# Mutating a helical minibinder against a Curvibacter Rap1a domain

The surface covered by the binder was a mostly helical patch on a Rap1a immunity protein domain-containing protein from Curvibacter. A strip of leucine, methionine and glycine ran through it, bordered by polar and charged side chains. All structures and binding outcomes here came from a predictive model, and none was measured.

Target sequence: MSLVRPTAQIRPWKPSGAQLRRGVAALLGSLVCLSARAEFIDGAELNRWSEAYERQRLGLQSVKDGRDILMFMGYVMGVWDATLGDRDFLCTPDDFASAQMYQIVAKHVREHPEKWDLPANYLIREAALRTYRCKSKN

Starting binder, 65 residues: RKSFMEDYQDTTQQQQQQARQNLENLRKNPKDPKDPKKRKEEIEETEELLKFLEGILEFLEERRR

Structure prediction before any mutation:
């Protein structure tokens, strides 16, 4: 496959009207795809759910917070189970409890509003890795 | 001791108990005649929350079998 013209031939110096039209078409297609992907959860929504979770722990929840509390706990549990559990690179302590993970995620998302446009699962995995990544040395 | 599922089940049951109490209070206390639409909305929202919580508990109970 070394003789198949790889990515190097993709950098023309002379953009044309066709390149501009392809760029516009890609942008329009992306907008349509974004509209069809209504199930994507970002950090802003995760933060809103985490605030209800934290109100519960402080004894300040309203009844309406109940949905957001369970969305937070369920989503974090799902991300953990699908992507973080049973991984060699995570070292949780012997007394690890689910509440520790929920609080670590809630703190991380609250402290990083600059990341609220990112996917919620990324923020959850980042919080877990920053906290529980196994030390290799030093 | 790490048990996301146990914590989730316990929290769901706690939220259900609180929502049931709130619904009972809303139905028994016809306090603000100037805002009966808000009171009705709160009752409906609490009823919807209870359906959501019941669905979670039914799912969790089925998986424990």
């Amino acid at each position: 496959m070394s003789l198949v013209r790889p990515t190097a031939q993709i950098r023309p110096w002379k953009p044309s009207g066709a390149q501009l039209r392809r760029g516009v078409a890609a942008l329009l297609g992306s907008l349509v795809c974004l509209s069809a992907r209504a199930e994507f959860i970002d950090g802003a929504e995760l933060n809103r759910w985490s605030e209800a979770y934290e109100r519960q722990r402080l004894g300040l929840q309203s009844v309406k917070d109940g949905r957001d509390i369970l969305m937070f706990m369920g989503y974090v549990m799902g991300v953990w189970d699908a992507t973080l559990g049973d991984r060699d690179f995570l070292c949780t302590p012997d007394d690890f409890a689910s509440a520790q993970m929920y609080q670590i995620v809630a703190k991380h998302v609250r402290e990083h509003p600059e990341k609220w446009d990112l996917p919620a699962n990324y923020l959850i995995r980042e919080a877990a890795l920053r906290t529980y990544r196994c030390k290799s040395k030093n | 001791r790490k048990s996301f599922m146990e914590d989730y089940q316990d929290t769901t049951q706690q939220q259900q108990q609180q929502a049931r109490q709130n619904l009972e209070n809303l139905r028994k206390n016809p306090k603000d005649p100037k805002d009966p639409k808000k009171r009705k909305e709160e009752i409906e929202e609490t009823e919807e929350l209870l359906k959501f919580l019941e669905g979670i508990l039914e799912f969790l109970e089925e998986r424990r079998r």

The binder laid two helices on this patch. From the first, F4 lay against the target's M77, W80, F96, S98, M101 and Y102, while Y8 covered L70, M73, G74 and M77. From the second, L49, F52, L53 and I56 together met the target's V63, R67, L70 and M71. This design was the first running best.

## S3T+L49A

Predicted affinity for this mutant dropped sharply. Binder position 3 only grazed the target's S98, as serine or threonine. Binder L49 had rested on the target's V63 and R67, but alanine hardly reached V63, and binder F52 lost the target's L70. The shorter side chain probably left the second helix undersupported.

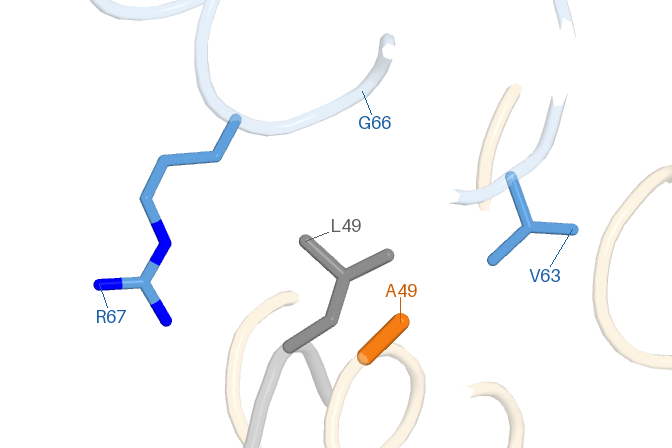
L49A beside the target's V63, G66 and R67, with the old side chain gray, the new one orange and target residues blue. Only one of the repeated predictions is pictured each time, with dashes for its possible hydrogen bonds; a bond that most other predictions lack is treated as absent in the text.

## F4H+Y8R+N22Q

This mutant was predicted to fall far short of the running best. The model could not place it reliably, so its contacts were unknown. Binder Y8 had hydrogen-bonded to the backbone of the target's L70 amid nonpolar side chains, a likely poor setting for arginine's charge. The other substitutions may have contributed.

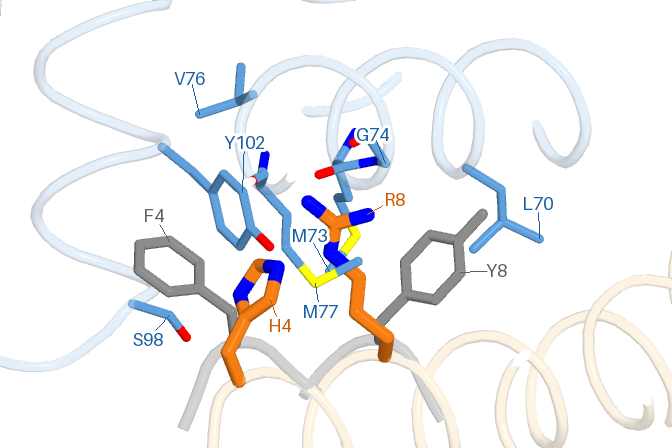
F4H and Y8R, laid onto the earlier design's pose, near the target's L70, M73, M77 and Y102.

## F52L+I56M

With F52L+I56M in place, modelled binding fell steeply. The binder's F52 ring had spanned the target's R67, L70 and M71, whereas leucine just brushed R67. Methionine at 56 did not keep isoleucine's contact with L70. Both substitutions were hydrophobic, suggesting that shape mattered too.

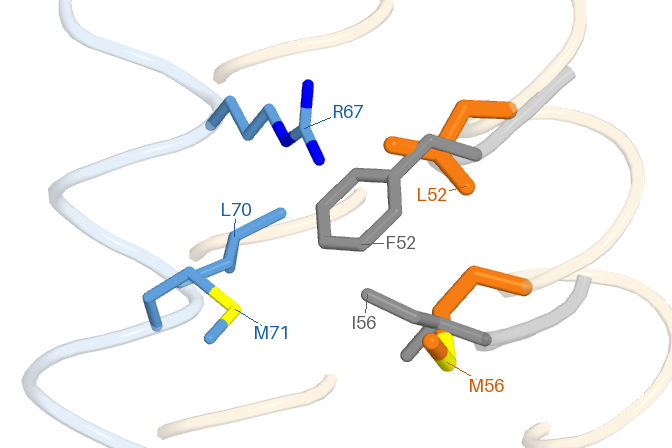
F52L and I56M beside the target's R67, L70 and M71.

## R1I+T12E+I56Y

After these substitutions, computed affinity was much lower. No dependable pose emerged. Binder R1 had only skimmed the target, but T12 and I56 had both touched its L70. A charge and a bulky ring may have suited that leucine poorly.

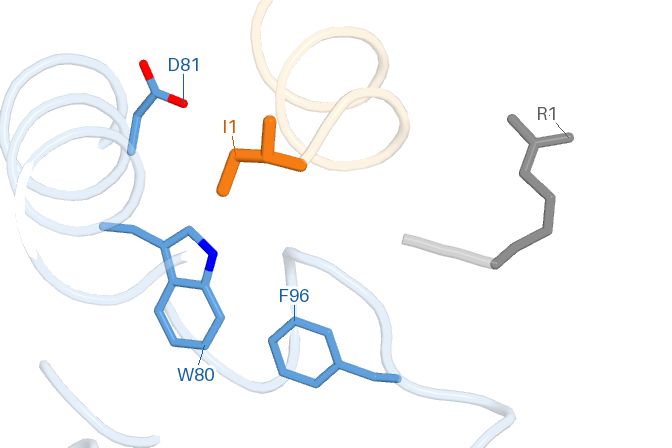
R1I, laid onto the earlier design's pose, near the target's W80, D81 and F96.

## F4W+Q15M

F4W+Q15M was expected to lower affinity greatly. Tryptophan kept phenylalanine's target partners except Y102. Methionine at 15 traded a hydrogen bond to the target's Q61 for packing on I69 and L70, while binder T11 and T12 lost L70. The bulkier pair may have displaced the first helix.

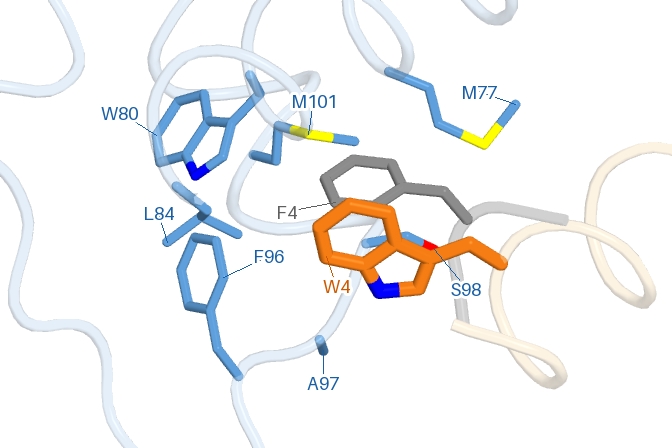
F4W among the target's M77, W80, F96 and M101.

## F4E+Y8N

With F4E+Y8N installed, the design was predicted to be a far inferior binder. Its position on the target was uncertain. Two rings that had covered the target's M77 became smaller polar groups, probably ill suited to that greasy surface.

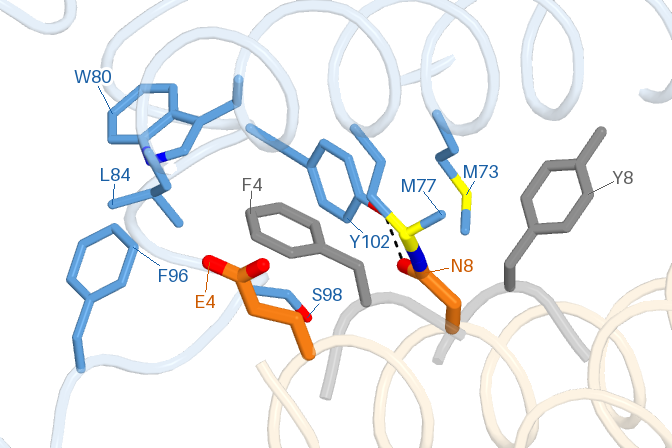
F4E and Y8N near the target's M73, M77, W80 and F96.

## F4L+L49Y

Predicted affinity went down a long way. Leucine at 4 kept most of the old contacts, losing the target's F96 but adding a backbone hydrogen bond to Y102. Tyrosine at 49 lay on the target's G66 and R67 and gave up V63. Its ring may have fitted badly, though neither substitution was tested alone.

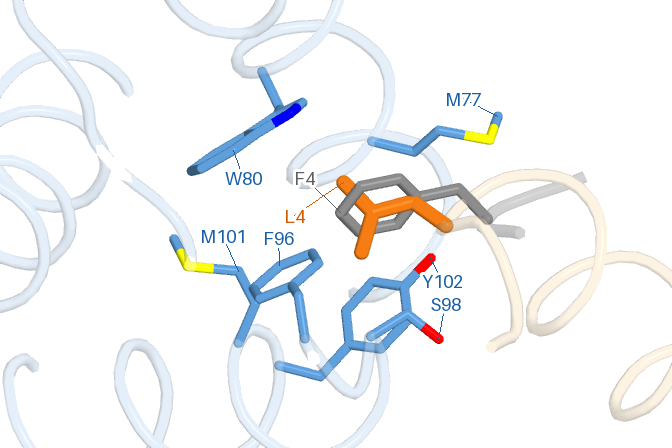
F4L beside the target's M77, W80, M101 and Y102.

## N22E+L53R

In the model, this mutant badly underperformed the running best. It had no trustworthy pose. Binder N22 had touched the target's V63, and L53 its L70. Arginine at 53 plausibly brought charge into the nonpolar cluster around that leucine.

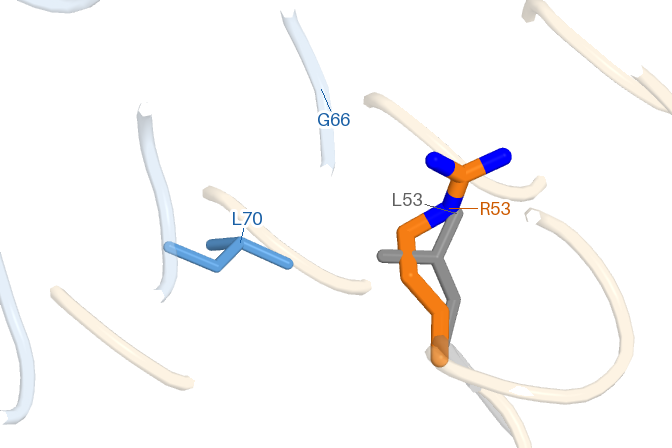
L53R near the target's G66 and L70.

## D7I+Y8L+N22R

Modelled binding fell heavily with these substitutions. Again the placement was unresolved. Isoleucine could not reproduce binder D7's side-chain hydrogen bond to the target's S98, and leucine lacked Y8's ring and hydroxyl. Either loss could have mattered, as could the arginine near the target's V63.

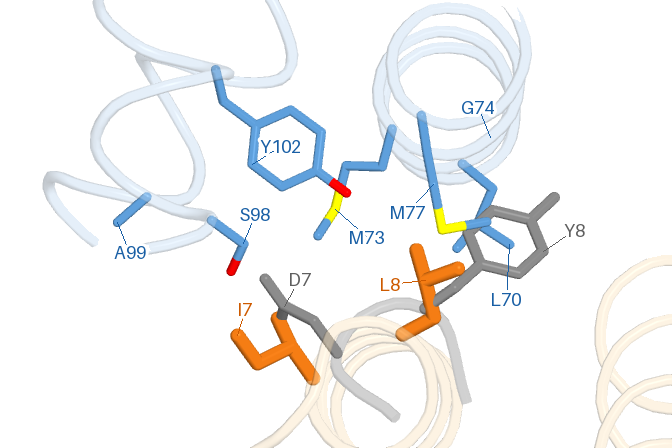
Y8L and D7I near the target's L70, M73, M77 and S98.

## F4A+N22E

After F4A+N22E, computed affinity was higher. Alanine kept only the target's M77 from phenylalanine's broad footprint, and glutamate touched the target's V63 as asparagine had. These contacts did not explain the gain, and neither substitution could be credited alone. Tolerance of N22E here did point to L53R as the earlier problem. This mutant became the running best.

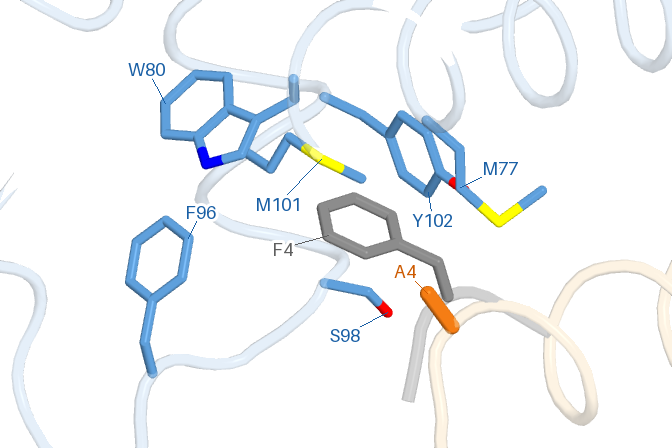
F4A facing the target's M77, W80, F96 and Y102.

## D7E+Y8V

D7E+Y8V was expected to cut affinity severely. Glutamate preserved the hydrogen bond to the target's S98. Valine reached only M73, giving up tyrosine's packing on L70, G74 and M77 and its bond to the L70 backbone. Losing the tyrosine was the likelier cause.

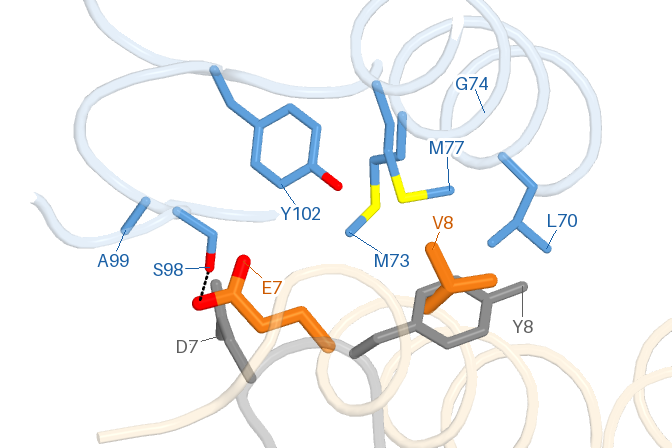
Y8V and D7E beside the target's L70, M73, M77 and S98.

## S3T+Q18R+D32N

With these installed, the model predicted a superior binder. Binder positions 3 and 32 had no stable target contact before or after. Q18 had lain against the target's Q61 and V63; arginine stayed on Q61 and hydrogen-bonded to its backbone. Arginine is a long, good hydrogen-bond donor, so this bond may have helped, but it was not isolated. All three substitutions joined the running best.

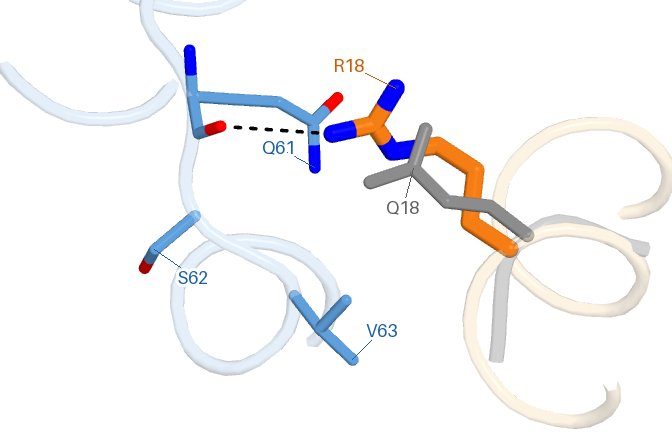
Q18R beside the target's Q61, S62 and V63.

## M5L+L49F

Predicted affinity declined sharply. Leucine at 5 only grazed the target's M77, on which methionine had rested. Binder L49 had by now covered the target's V63, G66 and R67; phenylalanine lost V63, as tyrosine had. Binder F52 also came off L70 and M71, suggesting that the ring disturbed the second helix.

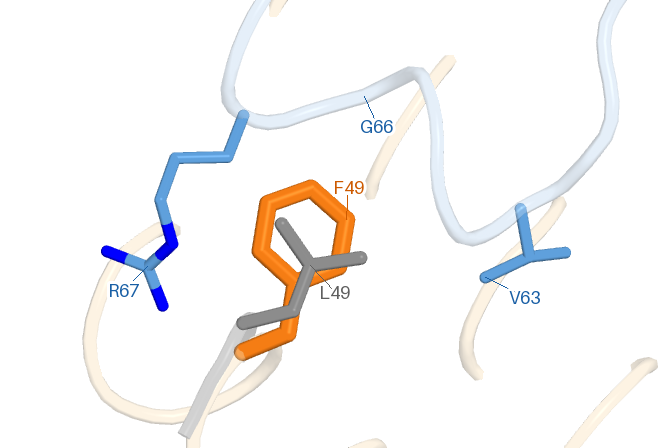
L49F beside the target's V63, G66 and R67.

## T11V+L49F+L60V

This mutant was predicted to trail the running best by a wide margin. Valine at 11 kept threonine's contacts with the target's L70 and M73, and position 60 stayed off the interface. Phenylalanine again missed the target's V63. Binder E45 lost its salt bridge to the target's K64, and binder L53 lost L70.

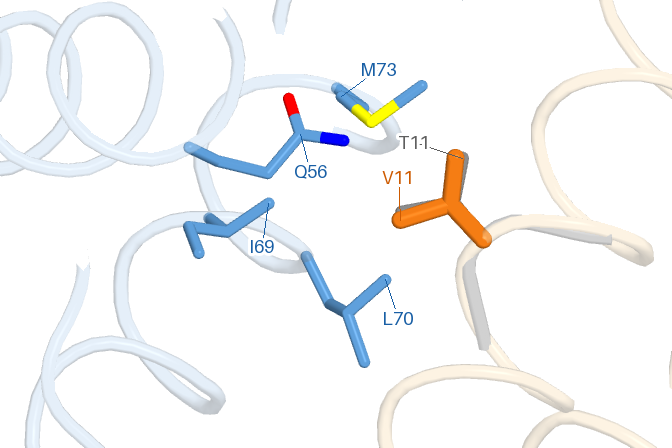
T11V beside the target's I69, L70 and M73.

## T11V+L49F

With this pair in place, modelled binding fell far below the running best. L60V was therefore unnecessary for a large drop. Positions 11 and 49 behaved as in the previous mutant, while binder F52 and L53 both lost the target's L70, and F52 lost M71.

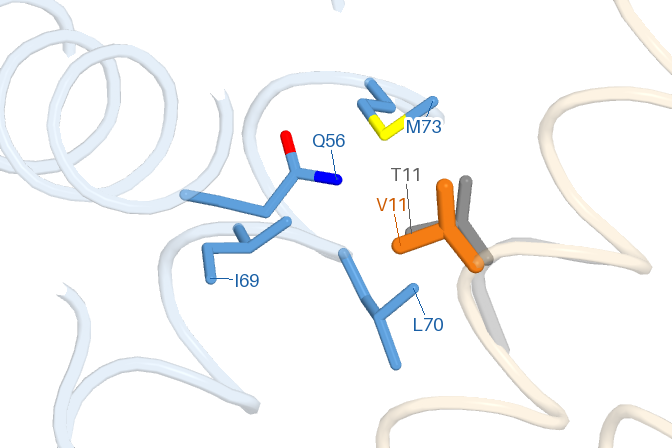
T11V near the target's Q56, L70 and M73.

## R1H+T11V

After R1H+T11V, computed affinity was about the same. Neither residue at binder position 1 held a lasting contact. Valine, shaped much like threonine, still met the target's L70 and M73. Its tolerance implicated L49F in the preceding losses. The running best was unchanged.

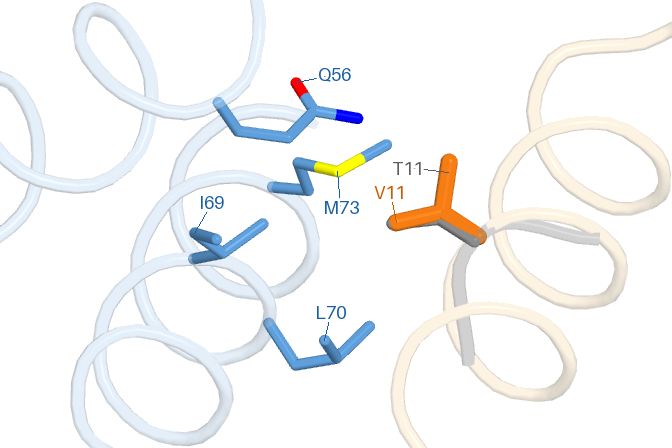
T11V facing the target's L70 and M73.

## R1K+L49N

R1K+L49N was expected to reduce affinity greatly. Lysine gained a hydrogen bond to the backbone of the target's D94. Asparagine scarcely reached the target's V63 and R67, and binder F52 lost L70. A polar side chain of roughly leucine's size apparently could not replace its packing.

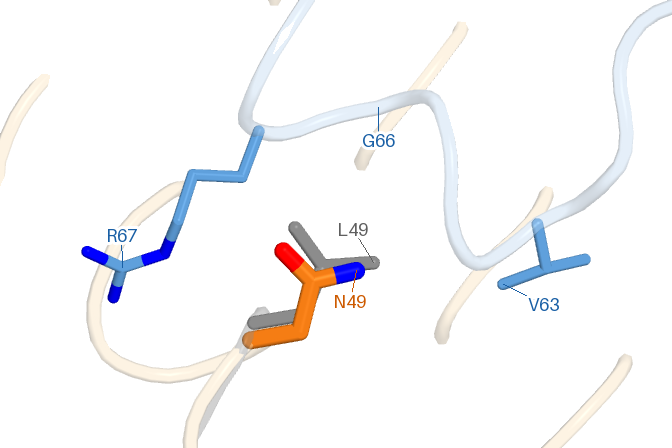
L49N beside the target's V63, G66 and R67.

## T11V+E42D+R65Q

With these installed, the design was predicted to be a roughly equivalent binder. Valine again kept the target's L70 and M73, and position 65 stayed out of contact. Aspartate at 42 formed a new salt bridge with the target's K64, but binder K38 also approached that lysine, so attraction and repulsion may have cancelled. None of these substitutions was kept.

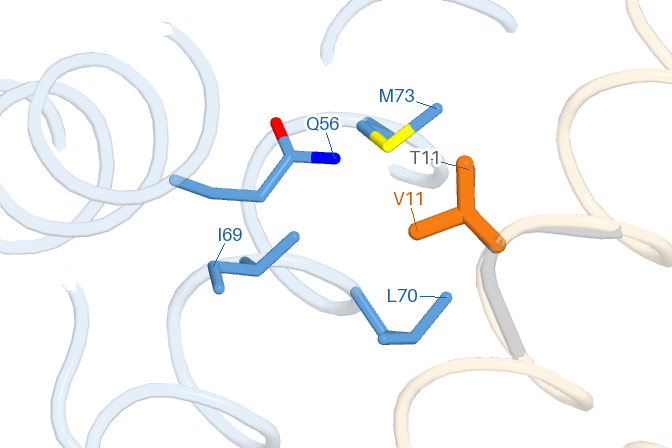
T11V alongside the target's Q56, I69, L70 and M73.

## The final design

The best design overall carried S3T+F4A+Q18R+N22E+D32N. It was predicted to bind better than the start, with a confidently modelled interface.

Final sequence: RKTAMEDYQDTTQQQQQRARQELENLRKNPKNPKDPKKRKEEIEETEELLKFLEGILEFLEERRR

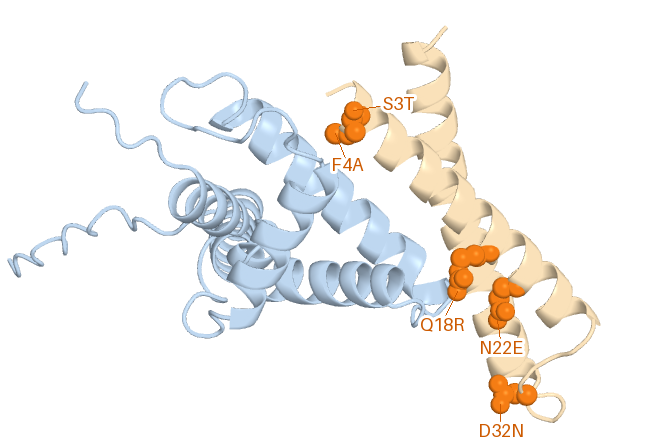
The final complex, with the target pale blue, the binder pale orange and side chains that differ from the start as orange spheres.

## What this target wants

The predictions favored a close nonpolar fit around the target's L70. On the binder's first helix, that meant tyrosine at 8, with its ring and hydrogen bond, and threonine or valine at 11. On the second, it meant leucine at 49 against the target's V63, G66 and R67, followed by F52, L53 and I56. Every mutant altering 8, 49, 52, 53 or 56 was predicted to bind much worse, although each carried other substitutions too.

At the rim, the favored design paired binder D7 with the target's S98, Q15 and R18 with Q61, and E45 with K64. Position 4 needed no large ring: alanine served, in the company of E22.

The predictions argued against charges beside the target's L70, and against small, polar or aromatic replacements at binder position 49. New hydrogen bonds at the edges did not make up for disturbed central packing.